# Fitting a nanobody to an ArsR-type helix-turn-helix domain

This site mixes helix, strand and loop, with greasy side chains lying beside charged and polar ones. A binder has to bury the former without stranding the latter. The target is an HTH ArsR-type domain-containing protein, and the binder is a 117-residue nanobody.

Target sequence: MDQPDFFKCLSDPTRLDILKIVLAQGNVCVCEITEALNLSQPKISRHLALLRNLSILLDQRKGQWVYYRLNPELPEWANAVLNIIAAQTANSVVGRSDLIQINSCCE

Starting nanobody: QVQLQESGGGLVQPGGSLRLSCAASGFTSSIVSMRWYRQAPGEEREFVAFILVPSGITNYADSVKGRFTISRDNGKNTLYLQMNSLKPEDTAVYFCVAEDRDWKDSWGQGTQVTVSS

Predicted complex (target, then binder):
Amino acid sequence: MDQPDFFKCLSDPTRLDILKIVLAQGNVCVCEITEALNLSQPKISRHLALLRNLSILLDQRKGQWVYYRLNPELPEWANAVLNIIAAQTANSVVGRSDLIQINSCCE
Amino acid sequence: QVQLQESGGGLVQPGGSLRLSCAASGFTSSIVSMRWYRQAPGEEREFVAFILVPSGITNYADSVKGRFTISRDNGKNTLYLQMNSLKPEDTAVYFCVAEDRDWKDSWGQGTQVTVSS
């Protein structure tokens, strides 16, 4: 993954908000993301596919749900950028650890 | 698999500090995140803090932000939780958890923290 592709992917407000949620929670399921952003699951899934295709996020199916986490193999420069984003969002509505209510939709 | 052993718990007065340690062994190169959870008697387990590996990105439960600090030592596979300004509400068994590349969690046995009032 080269830097222009990485930054193009991050430049979308929905994909940036998805990243902030993943960075705040460590891993999340698609159901939790749709609830946090109040967007349709098809729209969220399309953005997740773009993040997955660049290997920014990794996914895993657990039962009927798909979970996402940050790719641990990201280059150091990408991790540095994401660290800045995580630090900037620690107190934002999207970045709060209690923003995503733990609910039964994903377990 | 990954094995985890917590230490550093104990009895402390309100306002005091403790540093918990969690030593990881086994397939530690497979670890992609580490977390602290806590559980008080009769309550459900509560998230405290996490750190992502290798990025170092952290987050905390709102109840501990500004008081607790999660960290890892470079190369020793030891996770720490520095707990400052302790309150009676922090009394719990604290668990270390590691998530590996296969999306599997490994749990420590827990260490008791008691903040006397």

All structures and binding effects here are computed, not measured. Numbering is sequential along each chain, not by an antibody scheme.

Initially, the binder's CDR2 lies against target Ala24 to Gly26, Leu70, Pro72 and the helix carrying Asn83. CDR3 surrounds target Arg69, with binder Trp103 spread across the neighboring strands. Each variant is built from and compared with the incumbent, the best design so far.

## p.Val53Ile/p.Arg101Tyr/p.Asp102Ser

The predicted effect of p.Val53Ile/p.Arg101Tyr/p.Asp102Ser is a large decrease in binding. Binder Val53 and Asp102 only graze the target, whereas Arg101 forms a salt bridge with target Glu73, which tyrosine cannot. That loss may matter, but the variant has no reliable pose to inspect.

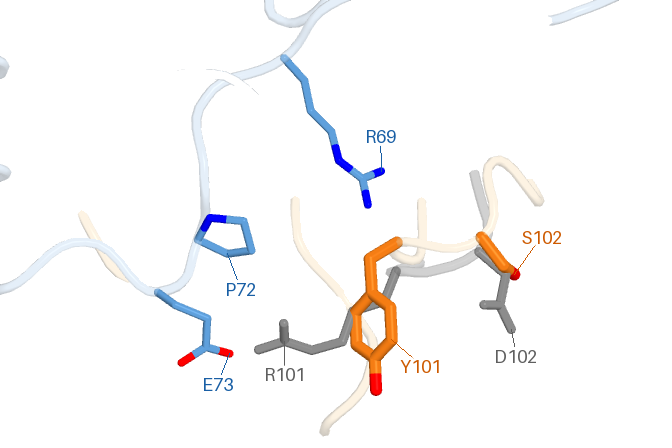
Changes p.Arg101Tyr/p.Asp102Ser overlaid on the incumbent's pose near target Arg69, Pro72 and Glu73, with old side chains gray, new ones orange and target residues blue. These views use one predicted model apiece and draw its polar contacts as dashes; the text follows the consensus of the predictions, so the two can differ.

## p.Leu52Ile/p.Arg101Asn/p.Asp102Thr

The combination p.Leu52Ile/p.Arg101Asn/p.Asp102Thr is predicted to be strongly unfavorable for binding. It too removes the charge facing target Glu73, and it moves the branch point of binder residue 52, which rests on target Leu70. With the placement uncertain, either could contribute.

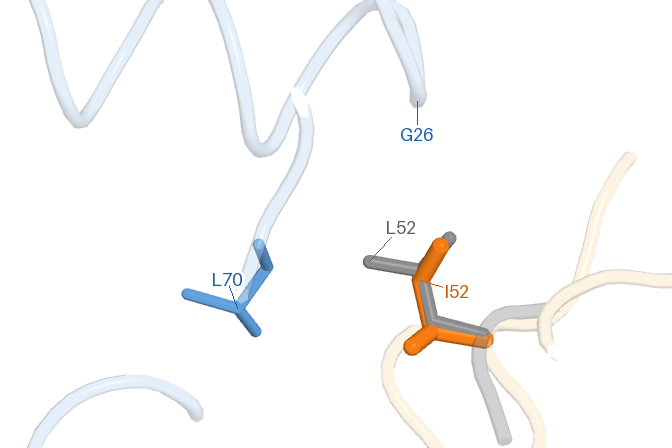
Change p.Leu52Ile overlaid on the incumbent's pose, with target Gly26 and Leu70.

## p.Phe50Tyr/p.Ile57Leu

The p.Phe50Tyr/p.Ile57Leu variant shows much poorer predicted binding. Binder Phe50 covers target Ala24 to Gly26, and Ile57 meets target Leu82 and Asn83. An added hydroxyl and a rearranged branch look conservative, yet no dependable pose emerges, and the contacts do not explain why.

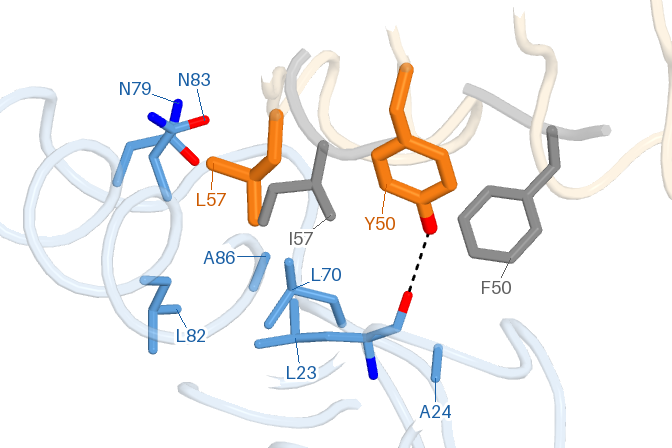
Changes p.Ile57Leu/p.Phe50Tyr near target Leu23, Ala24, Leu82 and Asn83.

## p.Asp100Asn/p.Arg101Gln

Introduce p.Asp100Asn/p.Arg101Gln and predicted binding declines steeply. Both binder residues hydrogen-bond to target Arg69 through their backbones, which the amides could in principle still do. The pose is unresolved, so the removed charges are only suspects.

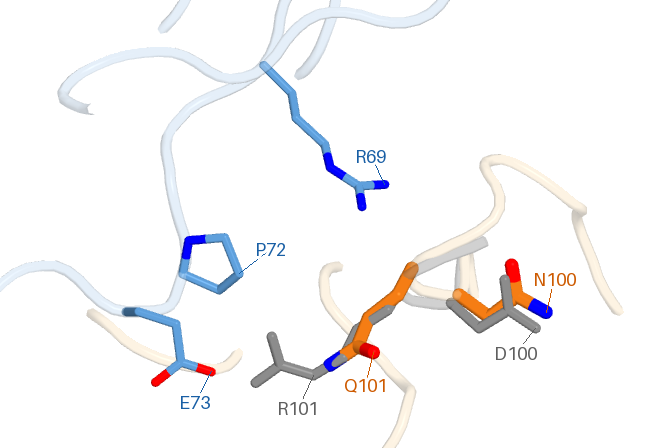
Changes p.Arg101Gln/p.Asp100Asn overlaid on the incumbent's pose beside target Arg69, Pro72 and Glu73.

## p.Val53Thr/p.Pro54Glu

Once p.Val53Thr/p.Pro54Glu is introduced, the modelled interaction weakens sharply, with no settled pose. Binder Pro54 leans on target Pro72, which Val53 just brushes. Polar replacements may be costly to desolvate against that nonpolar ring.

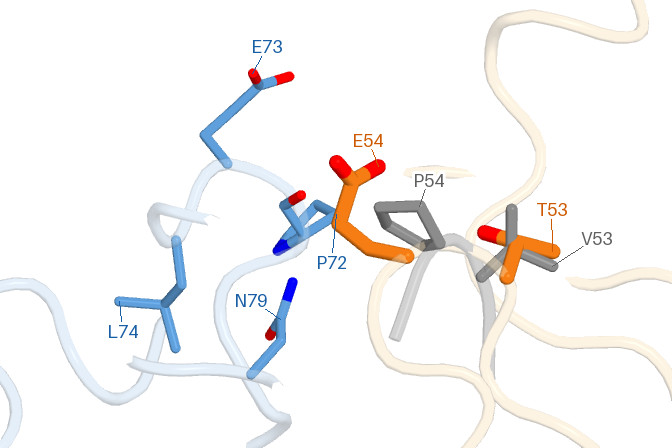
Changes p.Pro54Glu/p.Val53Thr overlaid on the incumbent's pose near target Pro72, Glu73 and Asn79.

## p.Glu99Thr/p.Asp100Phe

For p.Glu99Thr/p.Asp100Phe, the computed result is a large drop in binding. Binder Glu99 links target Asn27 and Arg69 through a hydrogen bond and a salt bridge. Threonine lacks its reach and charge, and phenylalanine replaces a second acid. That could explain why the variant cannot be placed reliably.

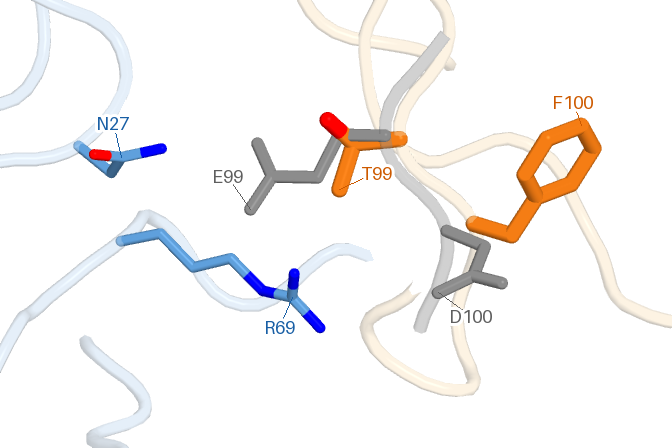
Changes p.Glu99Thr/p.Asp100Phe overlaid on the incumbent's pose, with target Asn27 and Arg69.

## p.Phe50Ser/p.Leu52Trp/p.Asn59Met

The combination p.Phe50Ser/p.Leu52Trp/p.Asn59Met is predicted to be favorable for binding and becomes the incumbent. Binder Ser50 gives up the ring's broad contact but hydrogen-bonds to the backbone of target Leu23. Trp52 spans target Leu70 and Pro72, where leucine reached only Leu70. Met59 trades a hydrogen bond to the target's Ala24 backbone for packing against its Lys20, Leu23, Ala24, Ala86 and Val94.

The pose shifts as well. Binder Arg35 and Tyr37 reach target Gln25, and binder Phe47 meets target Ala24. Binder Val32 loses its contacts, and Ser55 its bond to target Asn83. Shrinking residue 50 plausibly lets the nanobody reseat, though no single change can take the credit.

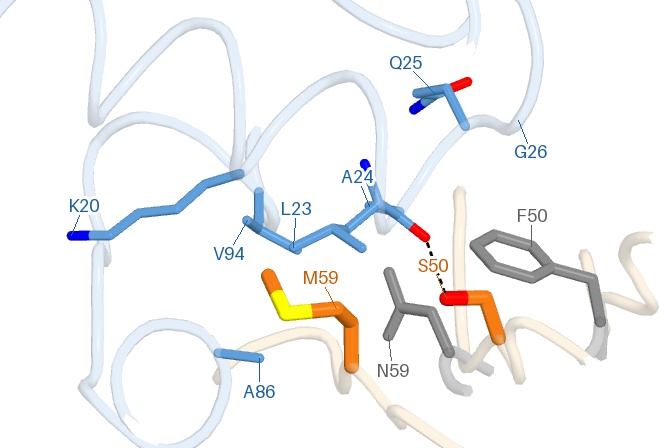
Changes p.Asn59Met/p.Phe50Ser among target Lys20, Leu23, Ala24, Ala86 and Val94.

## p.Arg35Ile/p.Ser50Gly

The p.Arg35Ile/p.Ser50Gly variant shows far poorer predicted binding and no trustworthy pose. Binder Arg35 and Ser50 hydrogen-bond to the target backbone at Gln25 and Leu23, respectively. Neither replacement has a side-chain donor, so both bonds are presumably lost.

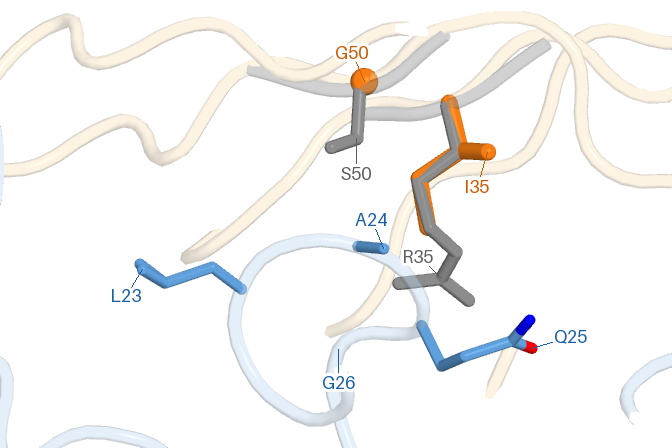
Changes p.Arg35Ile/p.Ser50Gly overlaid on the incumbent's pose along target Leu23 to Gly26.

## p.Pro54Lys/p.Ser55Lys

Introduce p.Pro54Lys/p.Ser55Lys and the prediction is a severe decline in binding, with the docking left uncertain. Binder Pro54 and Ser55 sit against target Pro72 and Asn79. Two long, charged side chains may crowd this turn, despite the target's nearby Glu73 and Glu76.

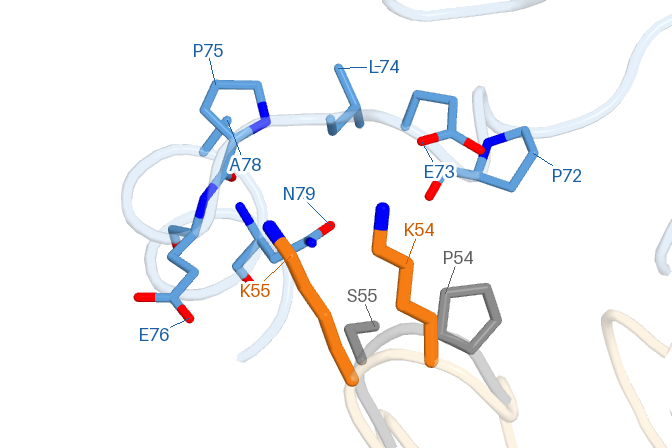
Changes p.Ser55Lys/p.Pro54Lys overlaid on the incumbent's pose near target Pro72, Glu73, Glu76 and Asn79.

## p.Pro54Lys/p.Asp105Gly

With p.Pro54Lys/p.Asp105Gly in place, the modelled interaction weakens greatly. Lysine again replaces the proline facing target Pro72, while glycine removes the binder side chain that hydrogen-bonds to target Asn27. There is no credible pose, and the two effects cannot be separated.

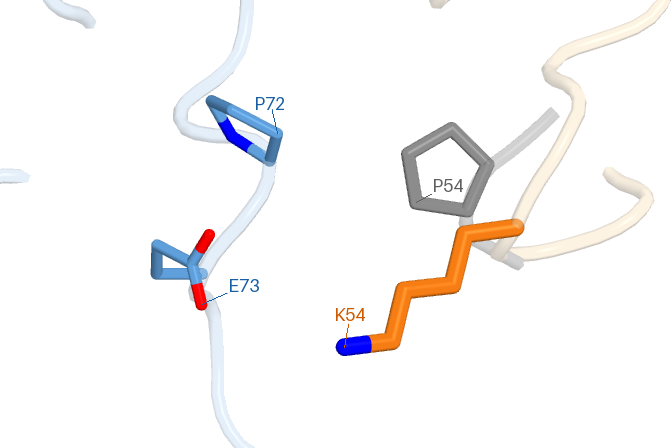
Change p.Pro54Lys overlaid on the incumbent's pose beside target Pro72 and Glu73.

## p.Pro54Gly/p.Asp105Asn

The predicted effect of p.Pro54Gly/p.Asp105Asn is an increase in binding, and both changes are carried forward. Binder Asn105 keeps the hydrogen bond to target Asn27, so that bond needs no charge. Gly54 makes no persistent contact. Binder Trp52 leaves target Pro72 for Leu23 and Gly26, gaining a bond to the Leu23 backbone.

Glycine may free the loop to settle differently. If the earlier glutamate and lysine were at fault, their bulk or charge is a likelier cause than the loss of proline.

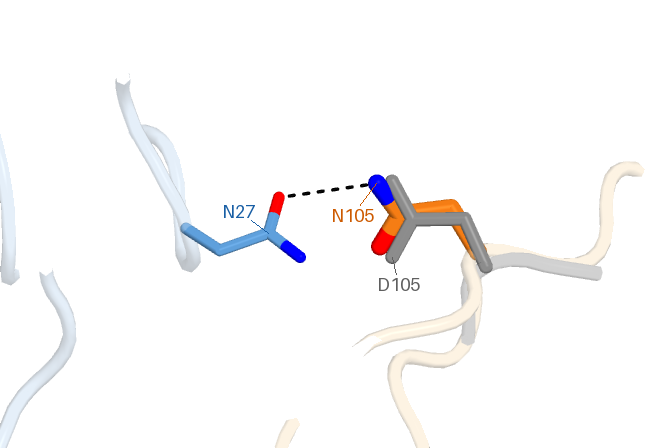
Change p.Asp105Asn beside target Asn27.

## p.Ser33Thr/p.Arg35Met/p.Ser55Phe

The combination p.Ser33Thr/p.Arg35Met/p.Ser55Phe is predicted to be highly unfavorable for binding, and its pose is indeterminate. Binder Ser33 scarcely reaches target Gly26, but Arg35 now donates to the target's Ala24 backbone, which methionine cannot do. Phe55 may also be too bulky beside target Asn79.

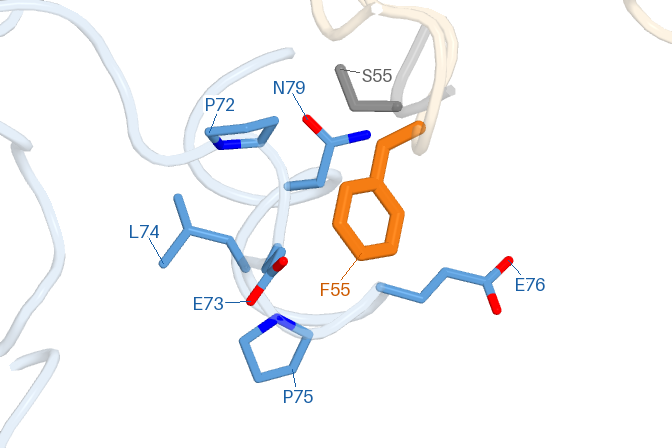
Change p.Ser55Phe near target Pro72, Glu76 and Asn79.

## p.Ile57Val/p.Thr58Val/p.Glu99Asp

The p.Ile57Val/p.Thr58Val/p.Glu99Asp variant shows much poorer computed binding. Binder Val57 keeps isoleucine's contacts and adds target Leu70, while Val58 preserves the main-chain bond to target Asn83. Asp99, one methylene shorter than glutamate, loses the salt bridge to target Arg69 and the hydrogen bonds to target Asn27. Binder Trp103 and Asn105 lose their bonds to Asn27 too. The shortened acid is the likeliest cause, suggesting that charge without reach is insufficient.

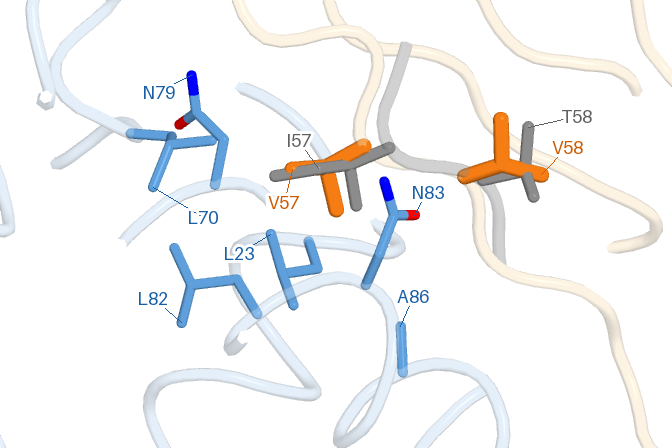
Changes p.Ile57Val/p.Thr58Val near target Leu23, Leu70, Leu82 and Asn83.

## p.Trp52Tyr/p.Met59Ile

Introduce p.Trp52Tyr/p.Met59Ile and predicted binding improves, making this the incumbent. Binder Tyr52 gives up target Gly26 but stays against Leu23 and Leu70, and hydrogen-bonds to the backbones of both Val22 and Leu23. Ile59 keeps most of methionine's contacts, exchanging target Val94 for Asn91.

Binder Ser50 moves its bond from target Leu23 to Ala24, and framework Tyr60 and Asp62 gain bonds to target Asn91 and Ser92. The extra hydrogen bonding probably helps, although neither change is tested alone.

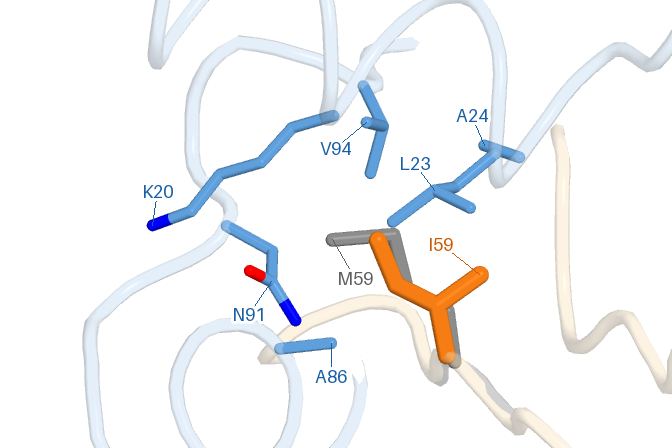
Change p.Met59Ile among target Lys20, Leu23, Ala24, Ala86, Asn91 and Val94.

## p.Ser50Phe/p.Trp103Phe

Once p.Ser50Phe/p.Trp103Phe is introduced, the modelled interaction weakens drastically, leaving no convincing pose. Binder Trp103 covers target Asn27, Leu58 to Gln60 and Tyr67 to Arg69, a surface that a smaller ring may underfill. Phe50 also removes the hydroxyl bonded to target Ala24, so the blame may be shared.

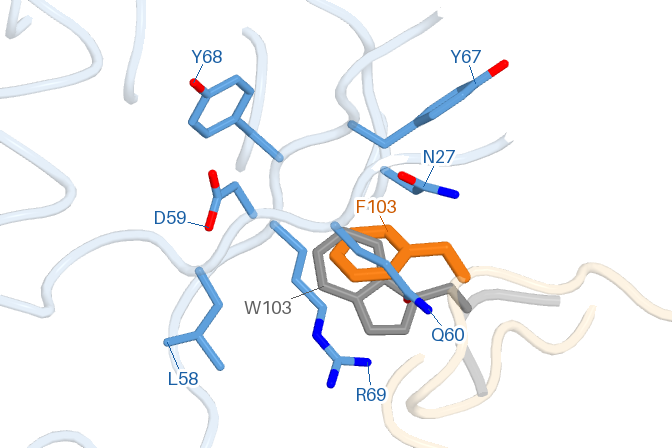
Change p.Trp103Phe against target Asn27, Leu58 to Gln60 and Tyr67 to Arg69.

## p.Ser50Phe/p.Ile59Asn

For p.Ser50Phe/p.Ile59Asn, the prediction is a large decrease in binding. Both positions revert to their starting residues. Binder Phe50 rests on target Gly26 in place of serine's hydrogen bond, and Asn59 bonds to the target's Ala24 backbone but abandons the rest of isoleucine's patch.

The pose shifts: binder Val32 returns to target Arg69 and Pro72, while binder Arg35 and Phe47 lose their hold around target Ala24. This suggests that positions 50 and 59 together decide how the nanobody sits.

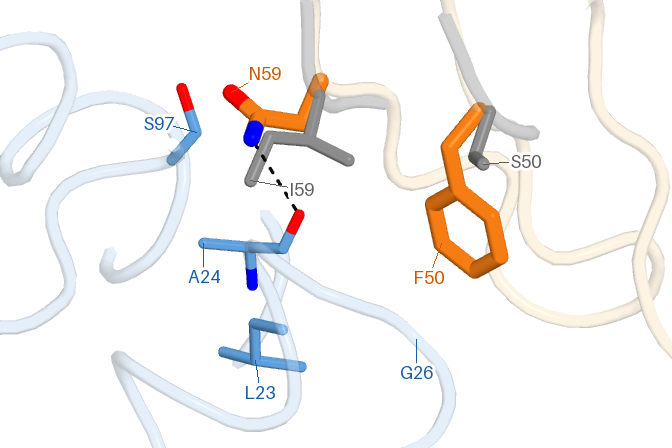
Changes p.Ile59Asn/p.Ser50Phe near target Leu23, Ala24, Gly26 and Ser97, with the incumbent overlaid on the new pose.

## The resulting design

The best design carries p.Phe50Ser/p.Leu52Tyr/p.Pro54Gly/p.Asn59Ile/p.Asp105Asn. Its interface is confidently modelled, and it is predicted to bind far better than the starting nanobody.

Final nanobody: QVQLQESGGGLVQPGGSLRLSCAASGFTSSIVSMRWYRQAPGEEREFVASIYVGSGITIYADSVKGRFTISRDNGKNTLYLQMNSLKPEDTAVYFCVAEDRDWKNSWGQGTQVTVSS

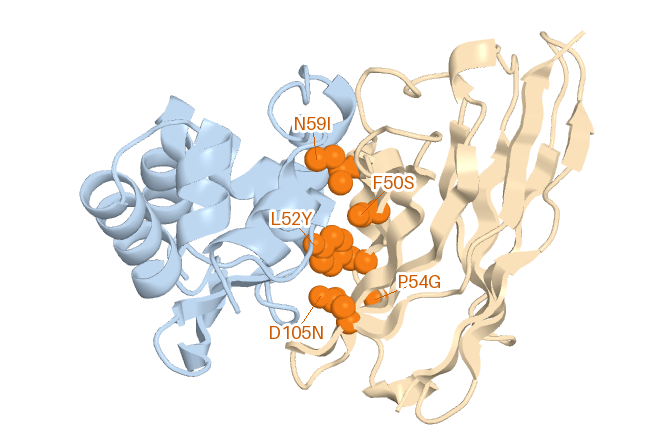
The whole final complex, with the target pale blue, the binder pale orange and side chains that differ from the start as orange spheres.

## What this target wants

The predictions favor hydrogen-bond donors aimed at the target's Val22 to Ala24 backbone: arginine at binder position 35, a small hydroxyl at 50 and tyrosine at 52. Beside these, they favor aliphatic side chains at 57 and 59, glycine at 54 and a small residue at 55. Framework Phe47, Tyr60, Asp62 and Lys65 extend the interface over the target's Ala86 to Val94 stretch.

In CDR3, they favor a full-length glutamate at 99 between target Asn27 and Arg69, tryptophan at 103 across the strands, and a hydrogen-bonding partner for Asn27 at 105. Binder Asp100 and Arg101 hold target Arg69 through their backbones. Every variant replacing either scores poorly, though the final model lacks the salt bridge to target Glu73.

The predictions disfavor an aromatic ring at binder position 50, long or bulky side chains at 54 and 55, a nonpolar residue at 35 and a shorter one at 99. Each preference comes from changes made in combination, so it is firmer for the set than for any single residue.